User: The target is a DUF4440 domain-containing protein from a Verrucomicrobiota bacterium, and the binder is a nanobody. Residues are counted sequentially along each chain.
Target sequence: MNKTKILAVYLLLMGGNAIALTEEEAKARVIAQEKAWSDAVIHHDIAKVASLLADDFIGTDGRGFVTDKAAELKEAEPPAPDSTAPRLVREDLSDFTARIYADTAILNLANTAHFSSKGKETTIKYRRTTVWVHDSSGWRCVSFHASRVVEPPTD
Starting nanobody sequence: QVQLQESGGGLVQSGGSLRLSCAASRNIFSINLTGWYRQAPGNQRELVASITSDGTTKYVDSVKGRFTISRDIAENTVYLQMNSLNPEDTAVYYCKGSQPGRYFTYSYWGKGTQVTVSS

Structure prediction before any mutation:
Amino acid sequence: MNKTKILAVYLLLMGGNAIALTEEEAKARVIAQEKAWSDAVIHHDIAKVASLLADDFIGTDGRGFVTDKAAELKEAEPPAPDSTAPRLVREDLSDFTARIYADTAILNLANTAHFSSKGKETTIKYRRTTVWVHDSSGWRCVSFHASRVVEPPTD
Amino acid sequence: QVQLQESGGGLVQSGGSLRLSCAASRNIFSINLTGWYRQAPGNQRELVASITSDGTTKYVDSVKGRFTISRDIAENTVYLQMNSLNPEDTAVYYCKGSQPGRYFTYSYWGKGTQVTVSS
Repeated sequence: MNKTKILAVYLLLMGGNAIALTEEEAKARVIAQEKAWSDAVIHHDIAKVASLLADDFIGTDGRGFVTDKAAELKEAEPPAPDSTAPRLVREDLSDFTARIYADTAILNLANTAHFSSKGKETTIKYRRTTVWVHDSSGWRCVSFHASRVVEPPTD
Repeated sequence: QVQLQESGGGLVQSGGSLRLSCAASRNIFSINLTGWYRQAPGNQRELVASITSDGTTKYVDSVKGRFTISRDIAENTVYLQMNSLNPEDTAVYYCKGSQPGRYFTYSYWGKGTQVTVSS
């Protein structure tokens, strides 16, 4: 009676085999890609960030500004050695929900971003949605949207 | 690397006009060209005129009515039309762009173009 949902990722290469993924396998892969993106940014692995983003990637950050792949690569660069500017030092990603629609995945997650500025660390909490598309090169992020978490009034 | 390129500076007599242009280097779609600044010798760089993505402009009081900032979205170019120039307008003029990343906004400056107004 019950059928496992299968995301059929057709690697229809000439003479190639189709690879079928369970929905759970696809969710796990996309969650791993999101974590790899965060890790690559923190460790300034620009090549890895570039490999995870679609060339036509467009995002909206927690301030409401539009960003793109070039801007994300710029932000992955290491800070100048003598910089006193604020910098991202860690992201804590949690509370993942993944939904698969054919070759497209939509992730929702919590993100606590940790910044350092002049020796002081601060945090900002975000809720993030990312959209991933699978093709012959794997899962790539095509869009991202973040909202800053605002505590409701206690009154 | 993002580079902004100014042009249109030069020597002009008092009362004259110049038009400055600034463009970003090719293939940079996220750069918002946001304004013009100037720096005279011995002074700090100061805002002259700015333009937001929705087209709202601001001017420092000393140039209001004389200077006009405008933008050509298709060419990704920003202009400063400078009329009724006087010697106090003599400075190096810099264009500024901004590029939002996920958490921070990065500023880019042009190399500057000299404007010299003779009396």
Every structure and every outcome discussed here is computed by a structure prediction model; none of the binding has been measured in an assay. The first trial makes one substitution in the binder's CDR3 loop, Q to R at position 99. Does it make the binder–target association less stable?

Model: Yes, the association is predicted to become less stable, so the starting design stays the running best. In that design, the binder's Q99 lies against A71 of the target. With R99, the model no longer places the side chain with any confidence, and that contact can't be counted on. A likely reason is that a small, nonpolar alanine gives a long, charged side chain nothing to pair with.

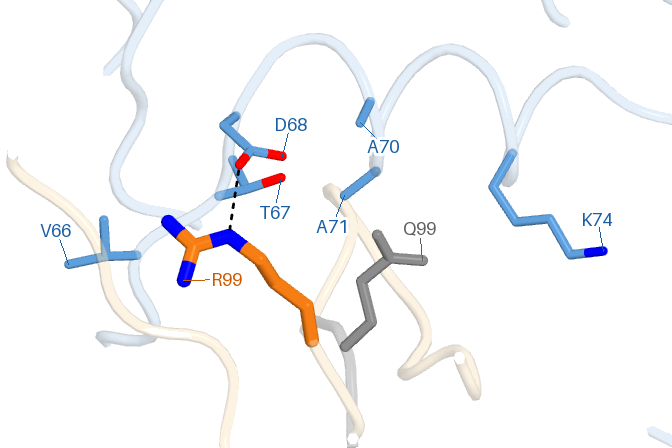
Close-up of Q99R, with the old side chain in gray, the new one in orange and target residues including A71 and K74 in blue. Throughout, dashed lines are the polar contacts of just the one model drawn; the discussion ignores those that don't recur across predictions.

User: The second trial moves one residue along CDR3: P to F at position 100. Is this variant worse at binding than the running best?

Model: No, it's predicted to be better, and F100 is carried forward. The contacts keep the same partners: P100 rests on the target's F65 while its backbone hydrogen-bonds to T67, and F100 does both as well. What changes is the side chain offered to F65. The gain probably comes from the larger, aromatic surface that phenylalanine can lay against another aromatic residue.

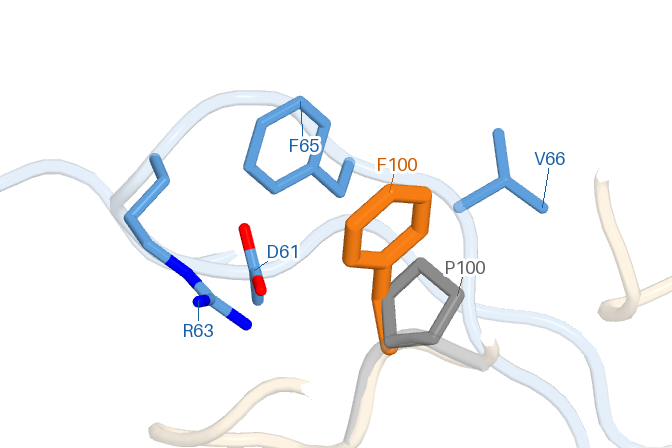
Close-up of P100F beside target residues F65, V66, R63 and D61.

User: The third trial goes to CDR1 with two substitutions together, I to F at position 28 and N to K at position 32. Assuming the double variant were built, would it beat the running best at binding the target?

Model: Most likely, yes; the prediction favors it, and both substitutions join the running best. I28 only grazes the target's D68 and A70, whereas F28 settles against A70. Position 32 has no lasting contact with the target either before or after. The visible change is therefore at position 28, where a bulkier nonpolar side chain may cover A70 better. Still, the two were tried together, so the gain can't be assigned to either one.

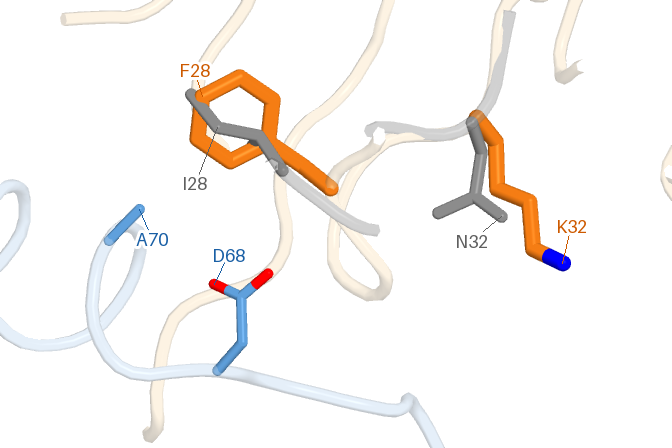
Close-up of I28F and N32K near target residues D68 and A70.

User: The fourth trial is in CDR2: T to I at position 57. True or false: this variant would outperform the running best in binding the target.

Model: False; the two are predicted to tie, and T57 stays. Neither T57 nor I57 has a lasting contact with the target. Swapping a polar side chain for a greasy one probably matters little here because the position sits away from the interface.

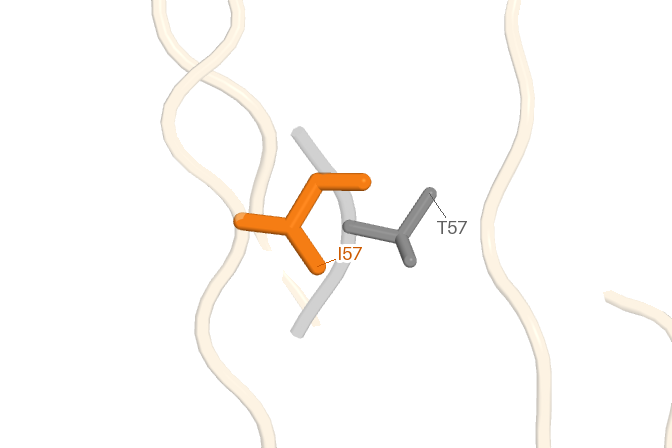
Close-up of T57I, with no target residue near enough to be drawn.

User: The fifth trial pairs a CDR1 substitution, S to V at position 30, with a CDR3 one, F to E at position 104. Does the pair make the binder–target association less stable?

Model: Yes, much less stable by prediction, so neither is kept. S30 hydrogen-bonds to the target's D68 through both side chain and backbone, and it also touches T67. V30 only leans on D68. F104 packs against E75, P86, R87 and F115; E104 keeps the backbone hydrogen bonds to R63 and E75 but loses all that packing. Nearby, F28 also comes away from A70. One plausible reason is that valine cannot hydrogen-bond through its side chain and glutamate is a poor stand-in for an aromatic ring, though this trial can't say which loss weighs more.

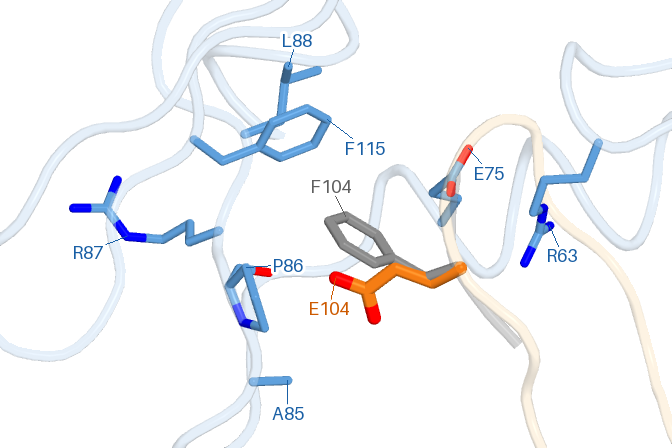
Close-up of F104E among target residues R63, E75, P86, R87 and F115.

User: The sixth trial returns to CDR1 for a single substitution, F to S at position 29. Is this variant worse at binding than the running best?

Model: No, it's predicted to be better, and S29 is carried forward. The change costs some contacts: F29 packs on the target's I58 and hydrogen-bonds to D68 through its backbone, while S29 hardly reaches D68. F28 also loses A70, and S30 keeps only its side-chain hydrogen bond to D68. In exchange, K32 now forms a salt bridge with D68, and the backbone of R102 gains a hydrogen bond to E72. The new pairing of opposite charges at D68 may be what outweighs the lost packing.

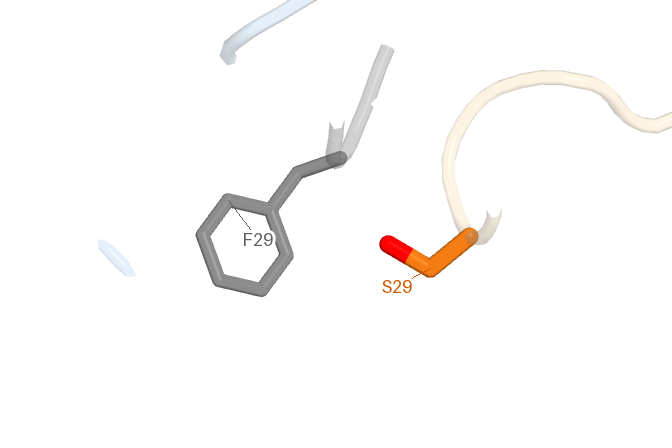
Close-up of F29S, with the old binder laid onto the new pose and no target residue near enough to be drawn.

User: The seventh trial combines T to V at position 34 in CDR1 with D to E at position 54 in CDR2. Assuming this variant were built, would it beat the running best at binding the target?

Model: Probably not; the prediction has them even, and T34 and D54 remain. None of the four side chains, old or new, holds a lasting contact with the target. Both are also modest changes, one swapping a hydroxyl for a methyl group and the other lengthening an acid, so a tie fits what the contacts show.

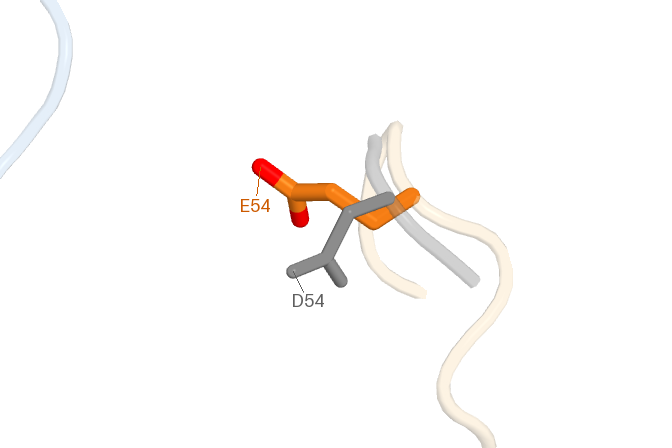
Close-up of D54E, with no target residue near enough to be drawn.

User: The eighth trial takes D to E at position 54 on its own. True or false: it would outperform the running best in binding the target.

Model: False; a tie is predicted again, and D54 stays. The longer E54 comes just within reach of the target's V66, where D54 touches nothing. That earns no visible benefit, perhaps because a charged side chain has little to gain from a nonpolar valine.

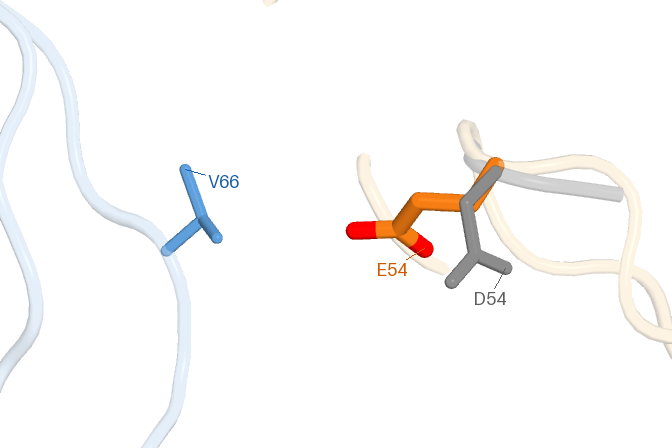
Close-up of D54E near target residue V66.

User: The ninth trial makes two CDR3 substitutions, F to W at position 104 and Y to P at position 108. Does the pair make the binder–target association less stable?

Model: Yes, far less stable in the prediction, and the running best is unchanged. F104 is well packed against E75, P86, R87 and F115, and its backbone bonds to R63 and E75. Y108 merely brushes K74. In the variant, neither W104 nor P108 is placed reliably. Tryptophan may be too bulky for the space phenylalanine fills, but proline also stiffens the loop, and the trial doesn't separate the two.

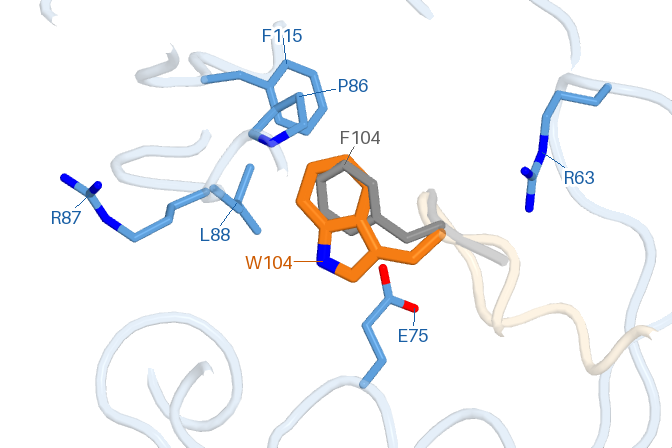
Close-up of F104W among target residues R63, E75, P86, R87, L88 and F115.

User: The tenth trial also changes CDR3 twice: G to L at position 101 and Y to V at position 106. Is this variant worse at binding than the running best?

Model: Yes, it's predicted to be far worse, so G101 and Y106 stay. G101 hydrogen-bonds to the target's R63 through its backbone. Y106 packs on K74 and E75 and hydrogen-bonds to E75. Neither replacement gets a dependable position. Valine has no hydroxyl to bond with E75, and leucine adds bulk where glycine has none; either could contribute, and the pair leaves the blame shared.

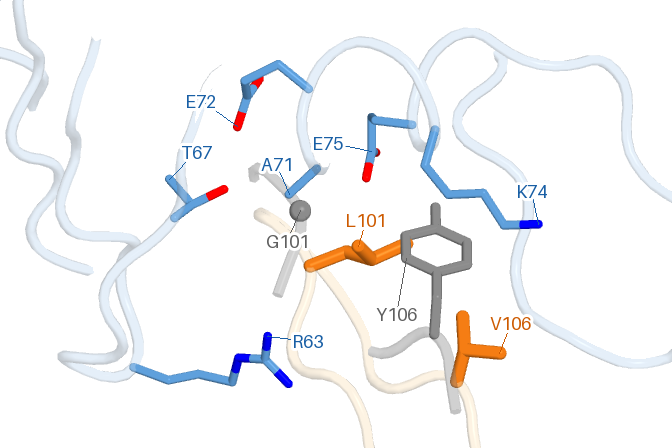
Close-up of G101L and Y106V near target residues R63, T67, E72, K74 and E75.

User: The eleventh trial substitutes F to V at position 100 and Y to F at position 106. Assuming this variant were built, would it beat the running best at binding the target?

Model: Probably not; it's predicted to fall far short, and both originals are kept. V100 still touches F65 and keeps the backbone hydrogen bond to T67. F106 still packs on K74 and E75 but loses the hydrogen bond to E75. Farther off, the K32–D68 salt bridge, the R102 backbone bond to E72 and the packing of Y103 on E91 all disappear. The missing hydroxyl at 106 and the smaller side chain at 100 are both reasonable suspects, but they can't be told apart here.

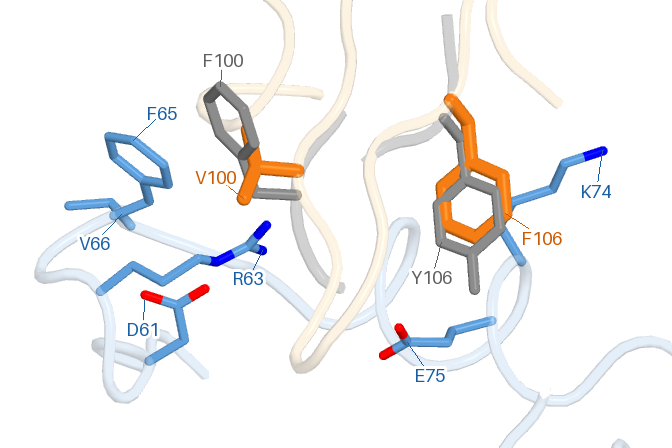
Close-up of F100V and Y106F near target residues F65, V66, K74 and E75.

User: The twelfth trial has two CDR1 substitutions, S to G at position 30 and K to V at position 32. True or false: this variant would outperform the running best in binding the target.

Model: False; it's predicted to underperform by a wide margin, and S30 and K32 stay. S30 hydrogen-bonds to the target's D68, while K32 forms a salt bridge with D68 and rests on V66. G30 barely meets D68, and V32 has no lasting contact. Together the changes strip D68 of both its polar partners in CDR1, which likely explains the drop, though not how much each one costs.

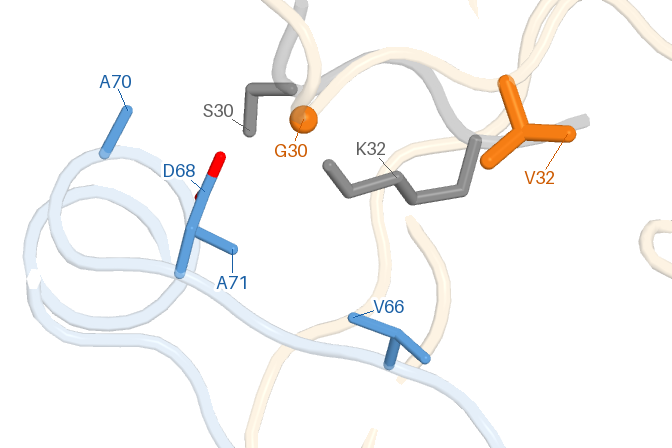
Close-up of S30G and K32V near target residues V66, D68, A70 and A71.

User: The thirteenth trial is T to V at position 34 in CDR1, alone. Does it make the binder–target association less stable?

Model: No, the predicted stability is about the same, and T34 remains. Neither threonine nor valine has a lasting contact with the target at this position. The two are similar in size, so little changes, and losing a hydroxyl that wasn't bonded to the target probably costs nothing.

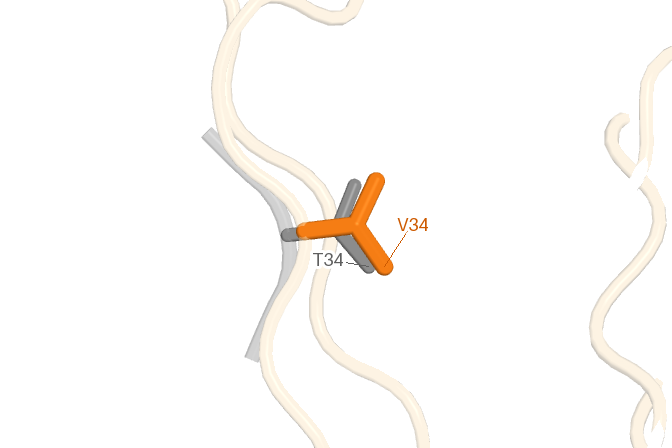
Close-up of T34V, with no target residue near enough to be drawn.

User: The fourteenth trial is another single CDR1 substitution, S to A at position 30. Is this variant worse at binding than the running best?

Model: Yes, it's predicted to be far worse, so S30 stays. The serine's hydrogen bond to the target's D68 is gone, and A30 only skims D68 and A70. Since alanine is close to serine in size but lacks the hydroxyl, the lost hydrogen bond is the likeliest cause. With nothing else substituted, this drop belongs to position 30 alone.

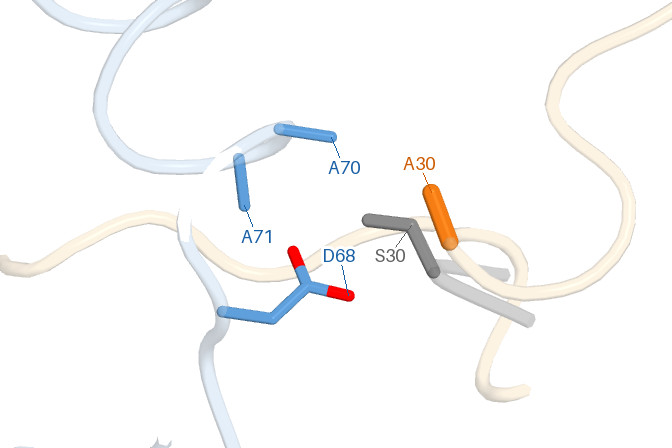
Close-up of S30A near target residues D68, A70 and A71.

User: The fifteenth trial changes two neighbors in CDR3, R to D at position 102 and Y to P at position 103. Assuming this variant were built, would it beat the running best at binding the target?

Model: Probably not; the prediction puts it far behind, and both residues are kept. R102 forms salt bridges with the target's E72 and E91 and packs on W37 and F144, despite sitting near the like-charged R128. Y103 packs on L88, E91, A113, F115 and Y126 and hydrogen-bonds to E91, N111 and R128. Neither D102 nor P103 is confidently placed. Aspartate would bring negative charge toward two glutamates, and proline lacks tyrosine's ring and hydroxyl, so both changes probably hurt.

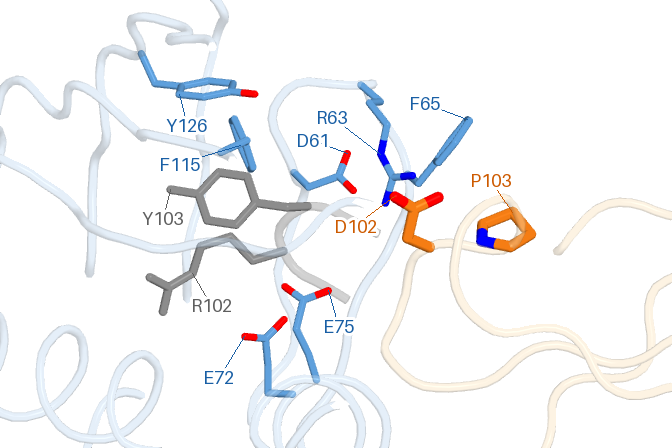
Close-up of R102D and Y103P, with the variant laid onto the earlier design's pose, near target residues E72, E75, F115 and Y126.

User: The sixteenth trial is R to P at position 102, alone. True or false: it would outperform the running best in binding the target.

Model: False; it's predicted to underperform badly, and R102 stays. P102 rests on E72 and E75 but gives up the salt bridges to E72 and E91 and the packing on W37 and F144. The K32–D68 salt bridge is lost too. The likeliest reason is that proline carries no charge to answer the glutamates.

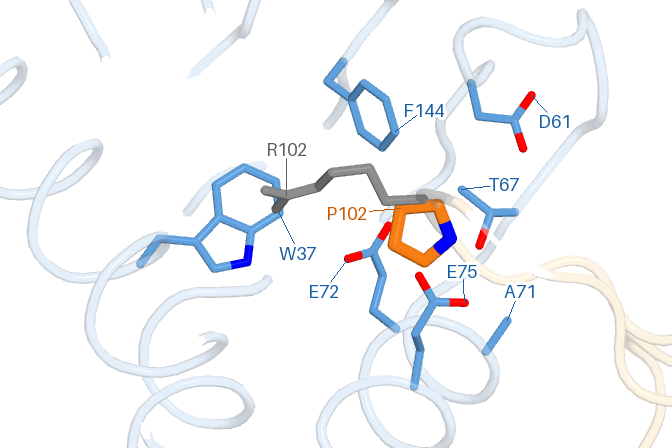
Close-up of R102P near target residues W37, E72, E75 and F144.

User: That was the last trial. Which design is the overall best, and what does this target want from a binder?

Model: The best is the design carrying I28F, F29S, N32K and P100F, predicted to bind far better than the starting one.
Final nanobody sequence: QVQLQESGGGLVQSGGSLRLSCAASRNFSSIKLTGWYRQAPGNQRELVASITSDGTTKYVDSVKGRFTISRDIAENTVYLQMNSLNPEDTAVYYCKGSQFGRYFTYSYWGKGTQVTVSS

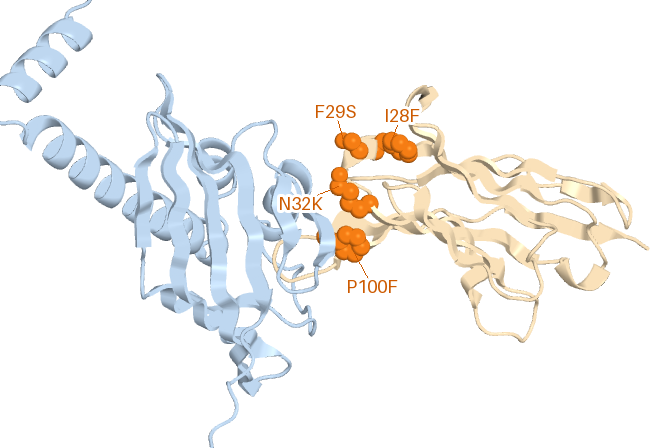
The whole final complex, with the target in pale blue, the binder in pale orange and the side chains that differ from the start as orange spheres.

Model: The predictions favor a CDR3 that carries most of the interface, with CDR1 holding onto D68 of the target. At position 30, they favor a small side chain with a hydroxyl: alanine alone is costly, and valine and glycine fare badly in pairs. At 32, a positive charge suits D68, though its value is never isolated.

In CDR3, position 102 wants arginine, whose charge answers E72 and E91; proline there is costly alone, and aspartate does badly alongside a second change. Position 100 favors a broad aromatic against F65. Tyrosine at 103 and 106 and phenylalanine at 104 fill their places well, joining ring packing to hydrogen bonds, but they were only ever changed in pairs, so their separate worth is less certain. The same doubt covers glycine at 101. At 99, arginine is best avoided.

Serine at 29 is favored over phenylalanine, a reminder that shedding a greasy contact can pay if better ones form. Positions 34, 54 and 57 tolerate the changes tried and offer little leverage.